# Tracing side-chain changes in a nanobody against a GreA/GreB domain

The target is a transcription elongation factor GreA/GreB C-terminal domain-containing protein from Bacteria candidate phyla.

Target sequence: MNQKVQTKNNSNSTIKIGIPFTCKNSLGKNYTFTIVPEKDSDIYHNKISAYSALGKAILDKSIGEKTKVEAPGGKYEVKILKILNRYG

Starting nanobody, numbered sequentially along the chain: QVQLVESGGGLVQPGGSLRLSCVASGFTFGSSYVNWFRQAPGKEREFVAGVRLGSGLEYYADSVKGRFTVSRDDAKNTVYLQMNSLKPEDTGVYYCKRVTDSGAYELWGQGTQVTVSS

This is the structural model for those sequences.
Amino acid sequence: MNQKVQTKNNSNSTIKIGIPFTCKNSLGKNYTFTIVPEKDSDIYHNKISAYSALGKAILDKSIGEKTKVEAPGGKYEVKILKILNRYG
Amino acid sequence: QVQLVESGGGLVQPGGSLRLSCVASGFTFGSSYVNWFRQAPGKEREFVAGVRLGSGLEYYADSVKGRFTVSRDDAKNTVYLQMNSLKPEDTGVYYCKRVTDSGAYELWGQGTQVTVSS
């Protein structure tokens, strides 16, 4: 039984919990984050909660997509650049 | 007592530059964002620029993109706003705000006056 529905042939790659990704701000500066469950969040290691404003804005979004983050301090936009898959 | 103190404001000619500082003292709560706001006479306080702590992710209001840059010195618990190419419409009192990711706790500074006038 090979139950894998491979997303490799899918034209869309989306941001999932546990997978590091890069994004850029409106000035083109790059950042790396990993979305994690809230209990594992760690701001100083760029592990952002799935329930945070940033995490909610990015989860399940596609590479290349711009998304608006409605953070408590203000609204801003990021563009998803790539997923940093770790093969294992 | 946690306090935020802004400094670096002043009078400057159009085209000039200023660097604002926001220093937190007595730090005890976990902020995720440090944001700059400004309030011109007769207007509502408006967002200017901010940074997400940890990553340093920067974000800006459209009116200041390319002219203003936020930065931080984590060792000094300080966030800066470098303001270049200043215009008369940048005149106002500049405030910093620290806020948690949830928005449950926030703290405002007292403000620093920036005046751009010939």
């Amino acid at each position: 039984m090979n139950q894998k529905v491979q997303t490799k042939n899918n034209s869309n790659s989306t941001i999932k919990i546990g997978i590091p990704f890069t994004c850029k701000n409106s000035l083109g500066k790059n950042y790396t984050f990993t979305i994690v469950p809230e209990k594992d969040s760690d701001i100083y290691h760029n592990k952002i909660s799935a329930y945070s404003a940033l995490g909610k804005a990015i989860l399940d979004k596609s590479i290349g997509e711009k998304t608006k983050v409605e953070a408590p301090g203000g609204k801003y936009e990021v563009k998803i650049l790539k997923i940093l898959n770790r093969y294992g | 007592q946690v306090q935020l103190v802004e400094s670096g404001g002043g009078l400057v000619q159009p085209g000039g530059s200023l660097r604002l500082s926001c220093v937190a003292s007595g730090f005890t709560f976990g902020s995720s964002y440090v944001n700059w706001f400004r309030q011109a006479p007769g207007k509502e306080r408006e967002f200017v620029a901010g940074v997400r702590l940890g990553s340093g992710l920067e974000y800006y209001a459209d009116s200041v993109k390319g002219r203003f840059t936020v930065s931080r010195d984590d060792a000094k618990n300080t966030v800066y706003l470098q303001m270049n190419s200043l215009k008369p419409e940048d005149t106002g009192v500049y405030y910093c705000k620290r806020v948690t990711d949830s928005g449950a706790y926030e703290l405002w500074g007292q403000g620093t006056q920036v005046t751009v006038s010939s």

All structures and binding effects here are computed rather than measured, and may be mistaken.

## Step 1: G54N

G54N has a strongly negative predicted effect. The binder's G54, in CDR2, only grazes the target's loop residues I43, Y44 and N46, and with asparagine there the complex cannot be modelled reliably. Glycine needs little room and allows unusual backbone angles, and either property could matter here. The starting design remains the parent, on which the next change is made.

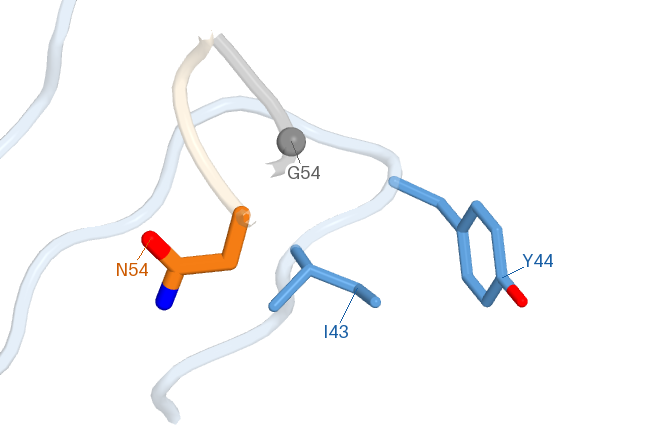
G54N beside target I43 and Y44, with the old side chain in gray, the new one in orange and target residues in blue. Each close-up shows one of several predicted models, with close polar atoms joined by dashes; only those that persist from model to model count as bonds in the text.

## Step 2: S31F

With S31F in CDR1, computed binding goes down sharply. The binder's serine lightly touches target I43. Phenylalanine might seem a natural partner for isoleucine, but the variant has no dependable placement on the target. The ring may be too large for this edge of the interface, and the change is dropped.

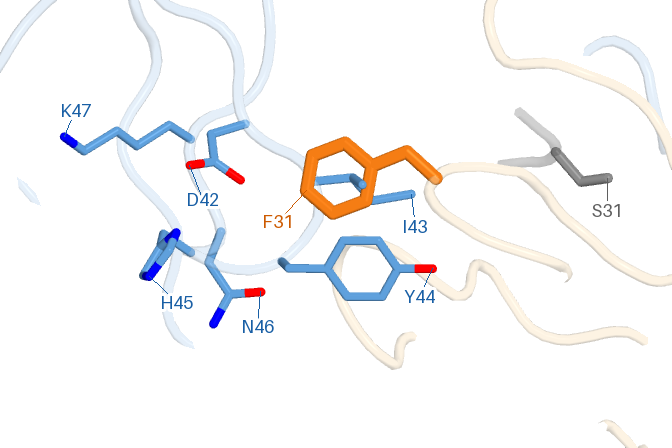
S31F, laid onto the earlier design's pose, near the target stretch from D42 to K47.

## Step 3: D101E

D101E, in CDR3, outperforms the parent in silico. The binder's aspartate rests against target S52, a loop residue just before a helix. Glutamate keeps that contact and adds a hydrogen bond to the same serine. The charge is unchanged, so the likely benefit is reach: an extra methylene brings the carboxylate within bonding distance. This variant becomes the parent.

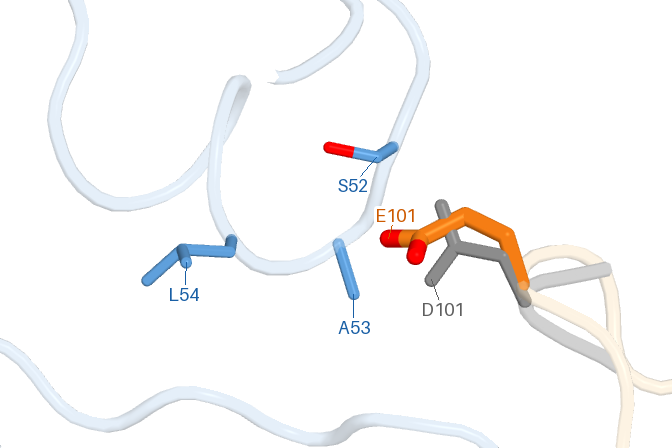
D101E with target S52, A53 and L54.

## Step 4: V99I

V99I is expected to reduce affinity greatly. The binder's V99, in CDR3, lies against target P72, a nonpolar pairing. Isoleucine is just one carbon larger, yet it leaves the binding geometry uncertain. The fit against the rigid proline ring may have no room to spare, so valine stays.

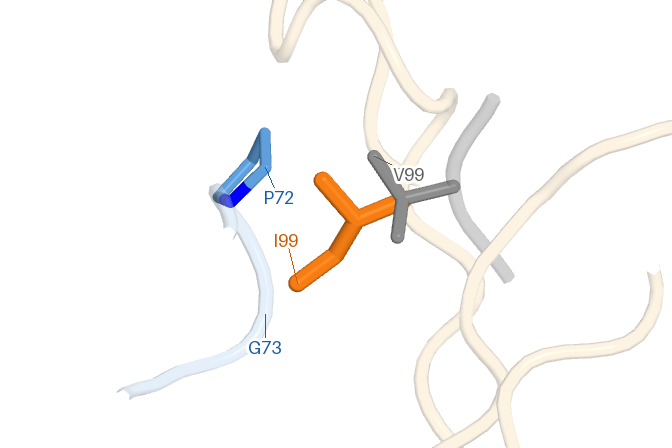
V99I next to target P72 and G73.

## Step 5: N35Y/S102Y

The pair N35Y/S102Y underperforms badly in silico. In the parent, the binder's N35 in CDR1 contacts target G73 and hydrogen-bonds to its backbone, while S102 in CDR3 brushes target P72. No convincing complex emerges with both tyrosines. Large rings could crowd this target loop, but the loss cannot be assigned to either change alone. Neither is kept.

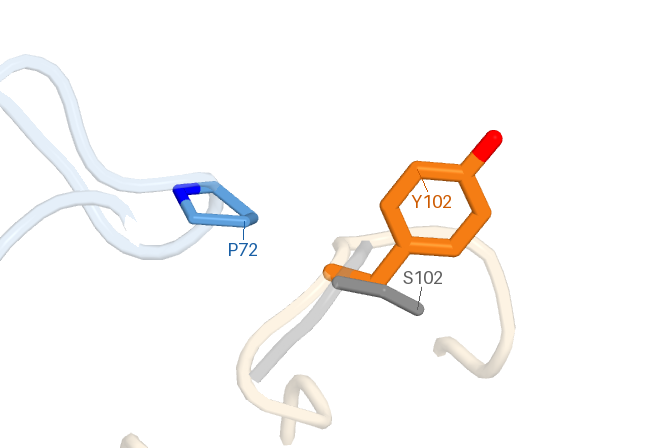
S102Y near target P72, with the variant laid onto the earlier design's pose.

## Step 6: L57Y

Computed binding falls steeply with L57Y. The binder's L57, in CDR2, nestles against Y31, F33 and Y76, aromatic residues on the target's strands. Tyrosine there leaves the model without a trustworthy pose. Leucine probably suits the space among these rings better than a longer, flatter side chain with a polar tip, and it is retained.

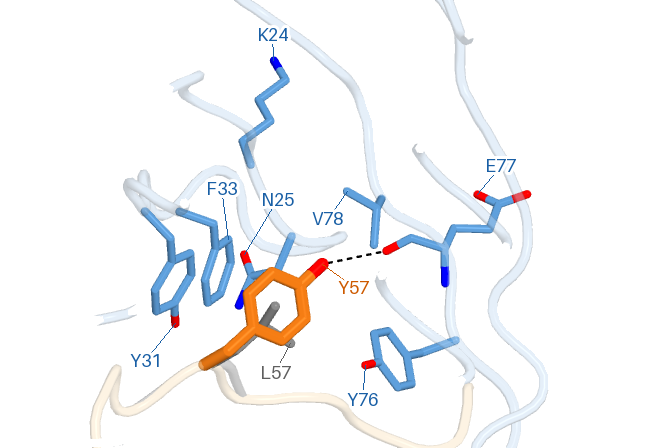
L57Y with target residues including Y31, F33 and Y76.

## Step 7: R52V

For R52V, the predicted effect is strongly negative. The binder's R52, in CDR2, lies against target F33 and L54, a reminder that arginine's long chain can cover nonpolar surface. Valine loses these contacts and merely skims target Y76, while the hydrogen bond from binder Y33 to Y76 also disappears. Valine appears too short for the job, so arginine stays.

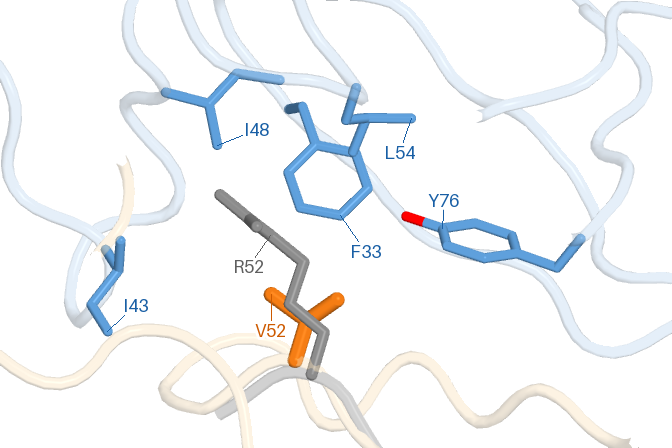
R52V among target F33, I43, I48, L54 and Y76.

## Step 8: G103W

G103W, in CDR3, is expected to reduce affinity by a wide margin. The binder's glycine makes only slight contact with target P72. Tryptophan can stack well on proline, but this variant cannot be positioned with confidence. The bulky indole may clash with the target or distort CDR3, and the parent is unchanged.

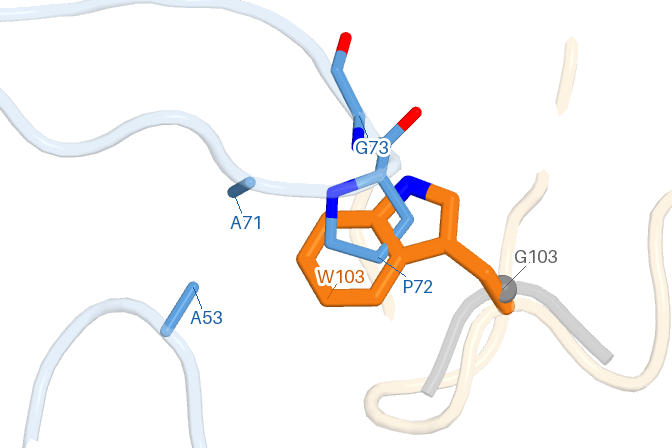
G103W, laid onto the earlier design's pose, near target A53, A71, P72 and G73.

## Step 9: Y33F

Y33F sends computed binding far down. The binder's Y33, in CDR1, sits against target A71, G73 and Y76 and hydrogen-bonds to Y76. Phenylalanine preserves the ring and removes only the hydroxyl, yet a reliable pose is lost. This points to the hydrogen bond as an important anchor, and tyrosine is kept.

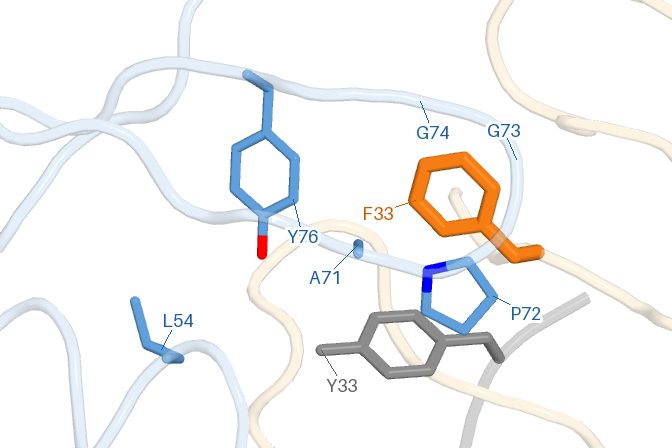
Y33F with target L54, Y76 and the loop from A71 to G74.

## Step 10: Y59N

Y59N, in CDR2, heavily underperforms the parent in silico. The binder's tyrosine leans on target Y76. Asparagine still touches that residue, but the hydrogen bond between binder Y33 and target Y76 is gone. A small amide offers less surface than an aromatic ring and may hold this region less firmly. The change is set aside.

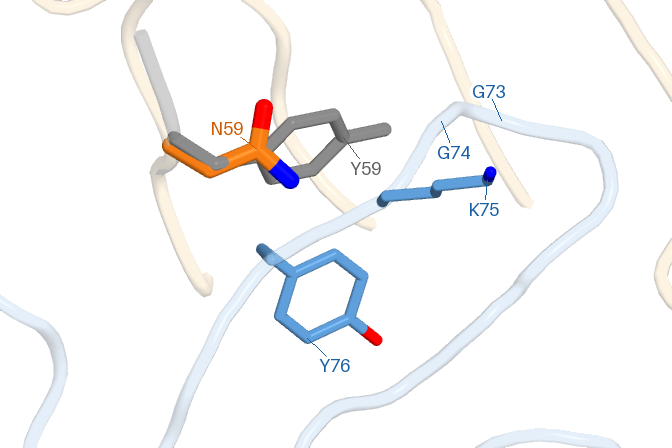
Y59N beside target G73, G74, K75 and Y76.

## Step 11: Y33M

The predicted effect of Y33M is negative and large. Methionine replaces the binder tyrosine that contacts target A71, G73 and Y76, and no well-defined complex results. Like phenylalanine, it offers nonpolar surface but cannot reproduce the hydroxyl's bond to Y76. Both results suggest that hydrophobic contact is not enough here, and Y33 remains.

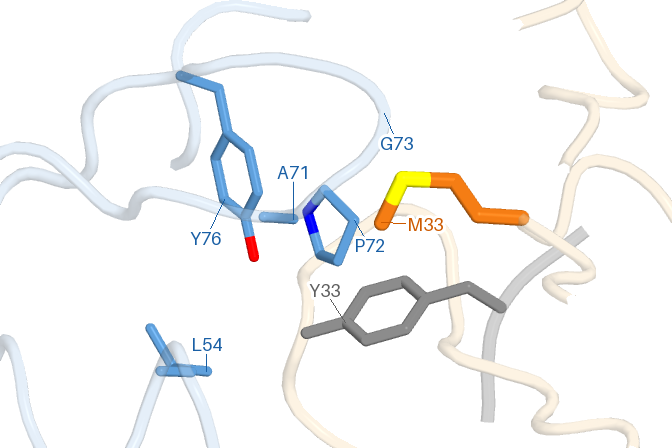
Y33M among target L54, A71, P72, G73 and Y76.

## Step 12: G54N

G54N, now tried on the parent carrying D101E, again lowers computed binding drastically. The binder's glycine still just touches target I43, Y44 and N46, and asparagine again leaves the pose unresolved. The repeat supports a need for little bulk or a flexible backbone at this point in CDR2. Glycine stays.

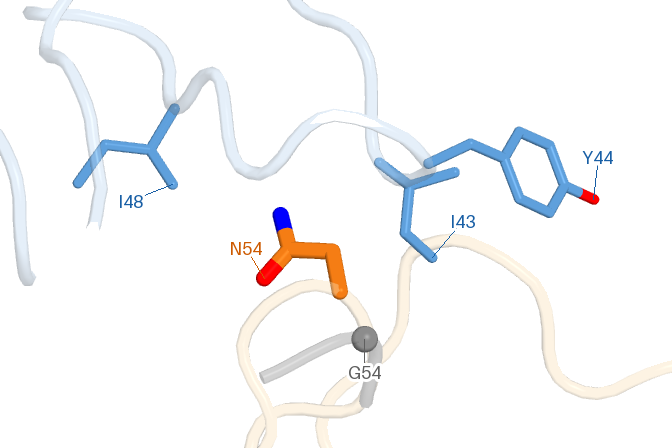
G54N with target I43, Y44 and I48.

## Step 13: S55A

S55A, in CDR2, is expected to enhance affinity. Both serine and alanine at this binder position contact target F33, but alanine also shows a backbone hydrogen bond to target N46, present in the starting design and absent from the parent. A methyl group plausibly suits the phenyl ring better than a hydroxyl does, and may let the backbone settle toward N46. The new parent carries S55A/D101E.

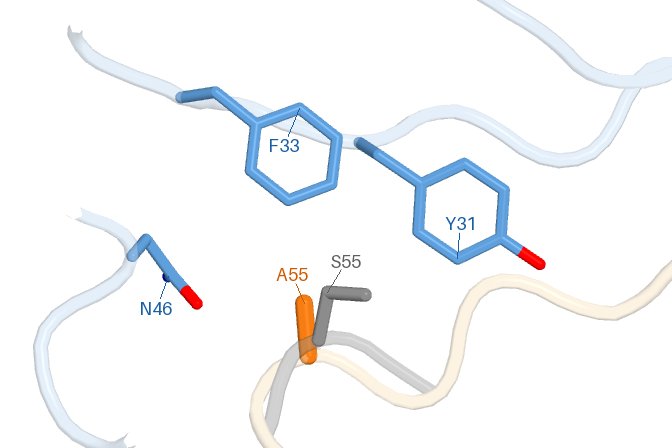
S55A with target Y31, F33 and N46.

## Step 14: S31V/K97R

Together, S31V/K97R have a positive predicted effect. In CDR1, the binder's S31 has no consistent target contact in this parent, whereas valine lightly touches target I43. In CDR3, K97 only grazes target P72 and G73, whereas arginine hydrogen-bonds to the P72 backbone.

Neighboring contacts shift too. Binder N35 trades its hydrogen bond to the P72 backbone for one to the G73 backbone and settles against G73. Binder Y33 moves from P72 to G73, while binder F37 loses contact with G73.

Arginine's guanidinium is well suited to binding a backbone carbonyl, and valine offers I43 a nonpolar neighbor much smaller than the phenylalanine of step 2. Either change, or both, could account for the gain. Both join the parent.

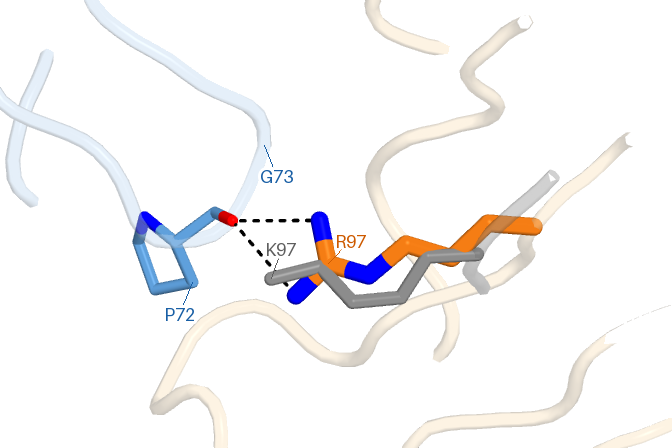
K97R beside target P72 and G73.

## Step 15: G56N

With G56N, computed binding is essentially unchanged. The binder's G56, in CDR2, makes a backbone hydrogen bond to target Y31. Asparagine keeps only a faint contact with Y31, and the bond from binder A55 to target N46 also disappears. The contacts do not explain why these losses cost so little. With no gain, the parent keeps glycine.

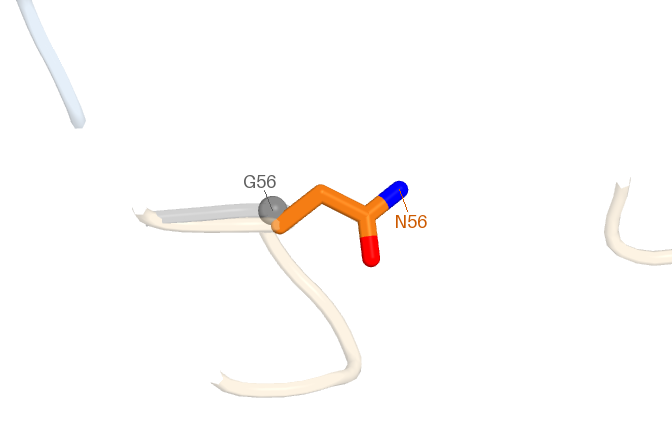
G56N, with no target residue close enough to be drawn.

## Step 16: Y59M

Y59M is expected to reduce affinity severely. In the current parent, the binder's Y59 touches target G73 and Y76 and hydrogen-bonds to the G73 backbone. Methionine retains only the contact with Y76. Like asparagine earlier, it seems unable to stand in for a broad, rigid ring with a hydroxyl at its tip, and it is not adopted.

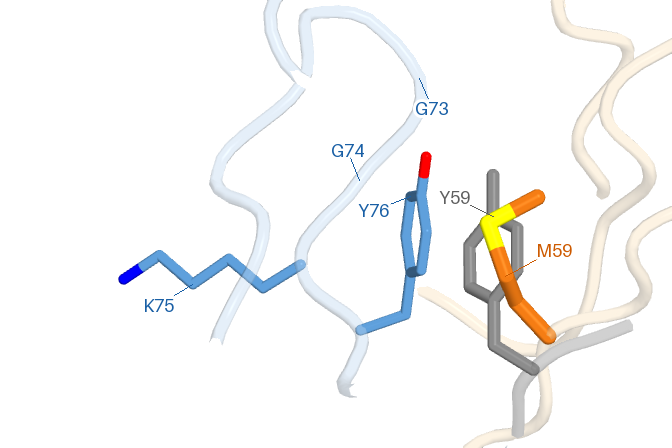
Y59M near target G73, G74, K75 and Y76.

## Step 17: Y59R

Y59R falls far below the parent, with computed binding sharply down. The contacts that binder Y59 makes with target G73 and Y76 give way to an uncertain pose. Arginine can donate hydrogen bonds, but it is charged and flexible. Together with the asparagine and methionine results, this suggests that tyrosine's shape matters here, and the parent stands.

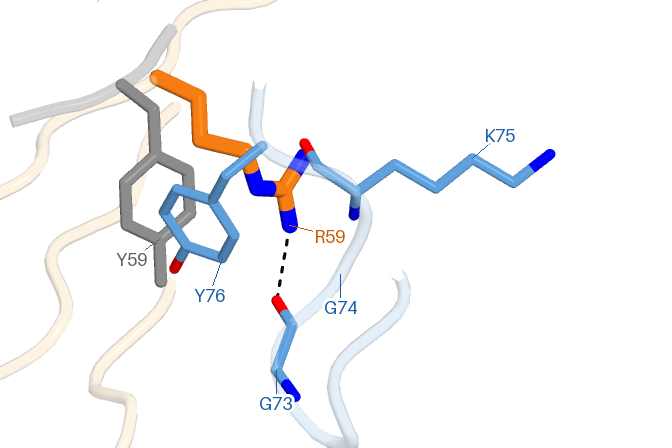
Y59R alongside target G73, G74, K75 and Y76.

## The resulting design

The best design is the one from step 14, carrying S31V/S55A/K97R/D101E. It far outperforms the starting nanobody in silico, and its interface is modelled with confidence.

Final sequence: QVQLVESGGGLVQPGGSLRLSCVASGFTFGVSYVNWFRQAPGKEREFVAGVRLGAGLEYYADSVKGRFTVSRDDAKNTVYLQMNSLKPEDTGVYYCRRVTESGAYELWGQGTQVTVSS

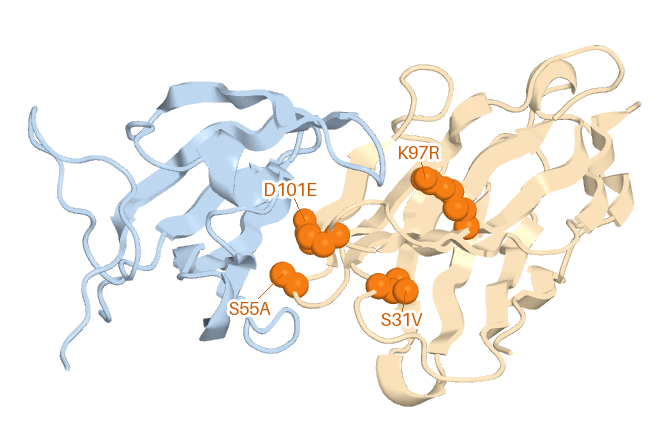
The whole final complex, with the target in pale blue, the binder in pale orange and the side chains that differ from the start as orange spheres.

## What this target wants from a binder

Around the target's A71–G74 loop and Y76, the predictions favor close packing combined with hydrogen bonds. Binder positions 33 and 59 both prefer tyrosine, bonding to target Y76 and the G73 backbone respectively. Binder N35 and R97 also bond to the loop's backbone, and V99 fits against P72. R97 was tested only alongside V31, so their separate contributions are unknown.

Against the target's aromatic Y31, F33 and Y76, the models favor modest nonpolar side chains: leucine at binder position 57 and alanine at 55, which contacts F33. Length is favored at 52, where arginine reaches target I43 and L54 in the final design, and at 101, where glutamate meets target S52. Binder E58 forms a salt bridge with target K29, and framework residues Y60 and K65 engage the target's S26–L27 loop, though none of these was varied.

The predictions argue against removing either key tyrosine, shortening R52 or putting asparagine in place of binder G54. They also disfavor added bulk: every variant with a new aromatic ring fares much worse, as does even isoleucine at 99. What they favor is small adjustments of reach and polarity that preserve the existing fit.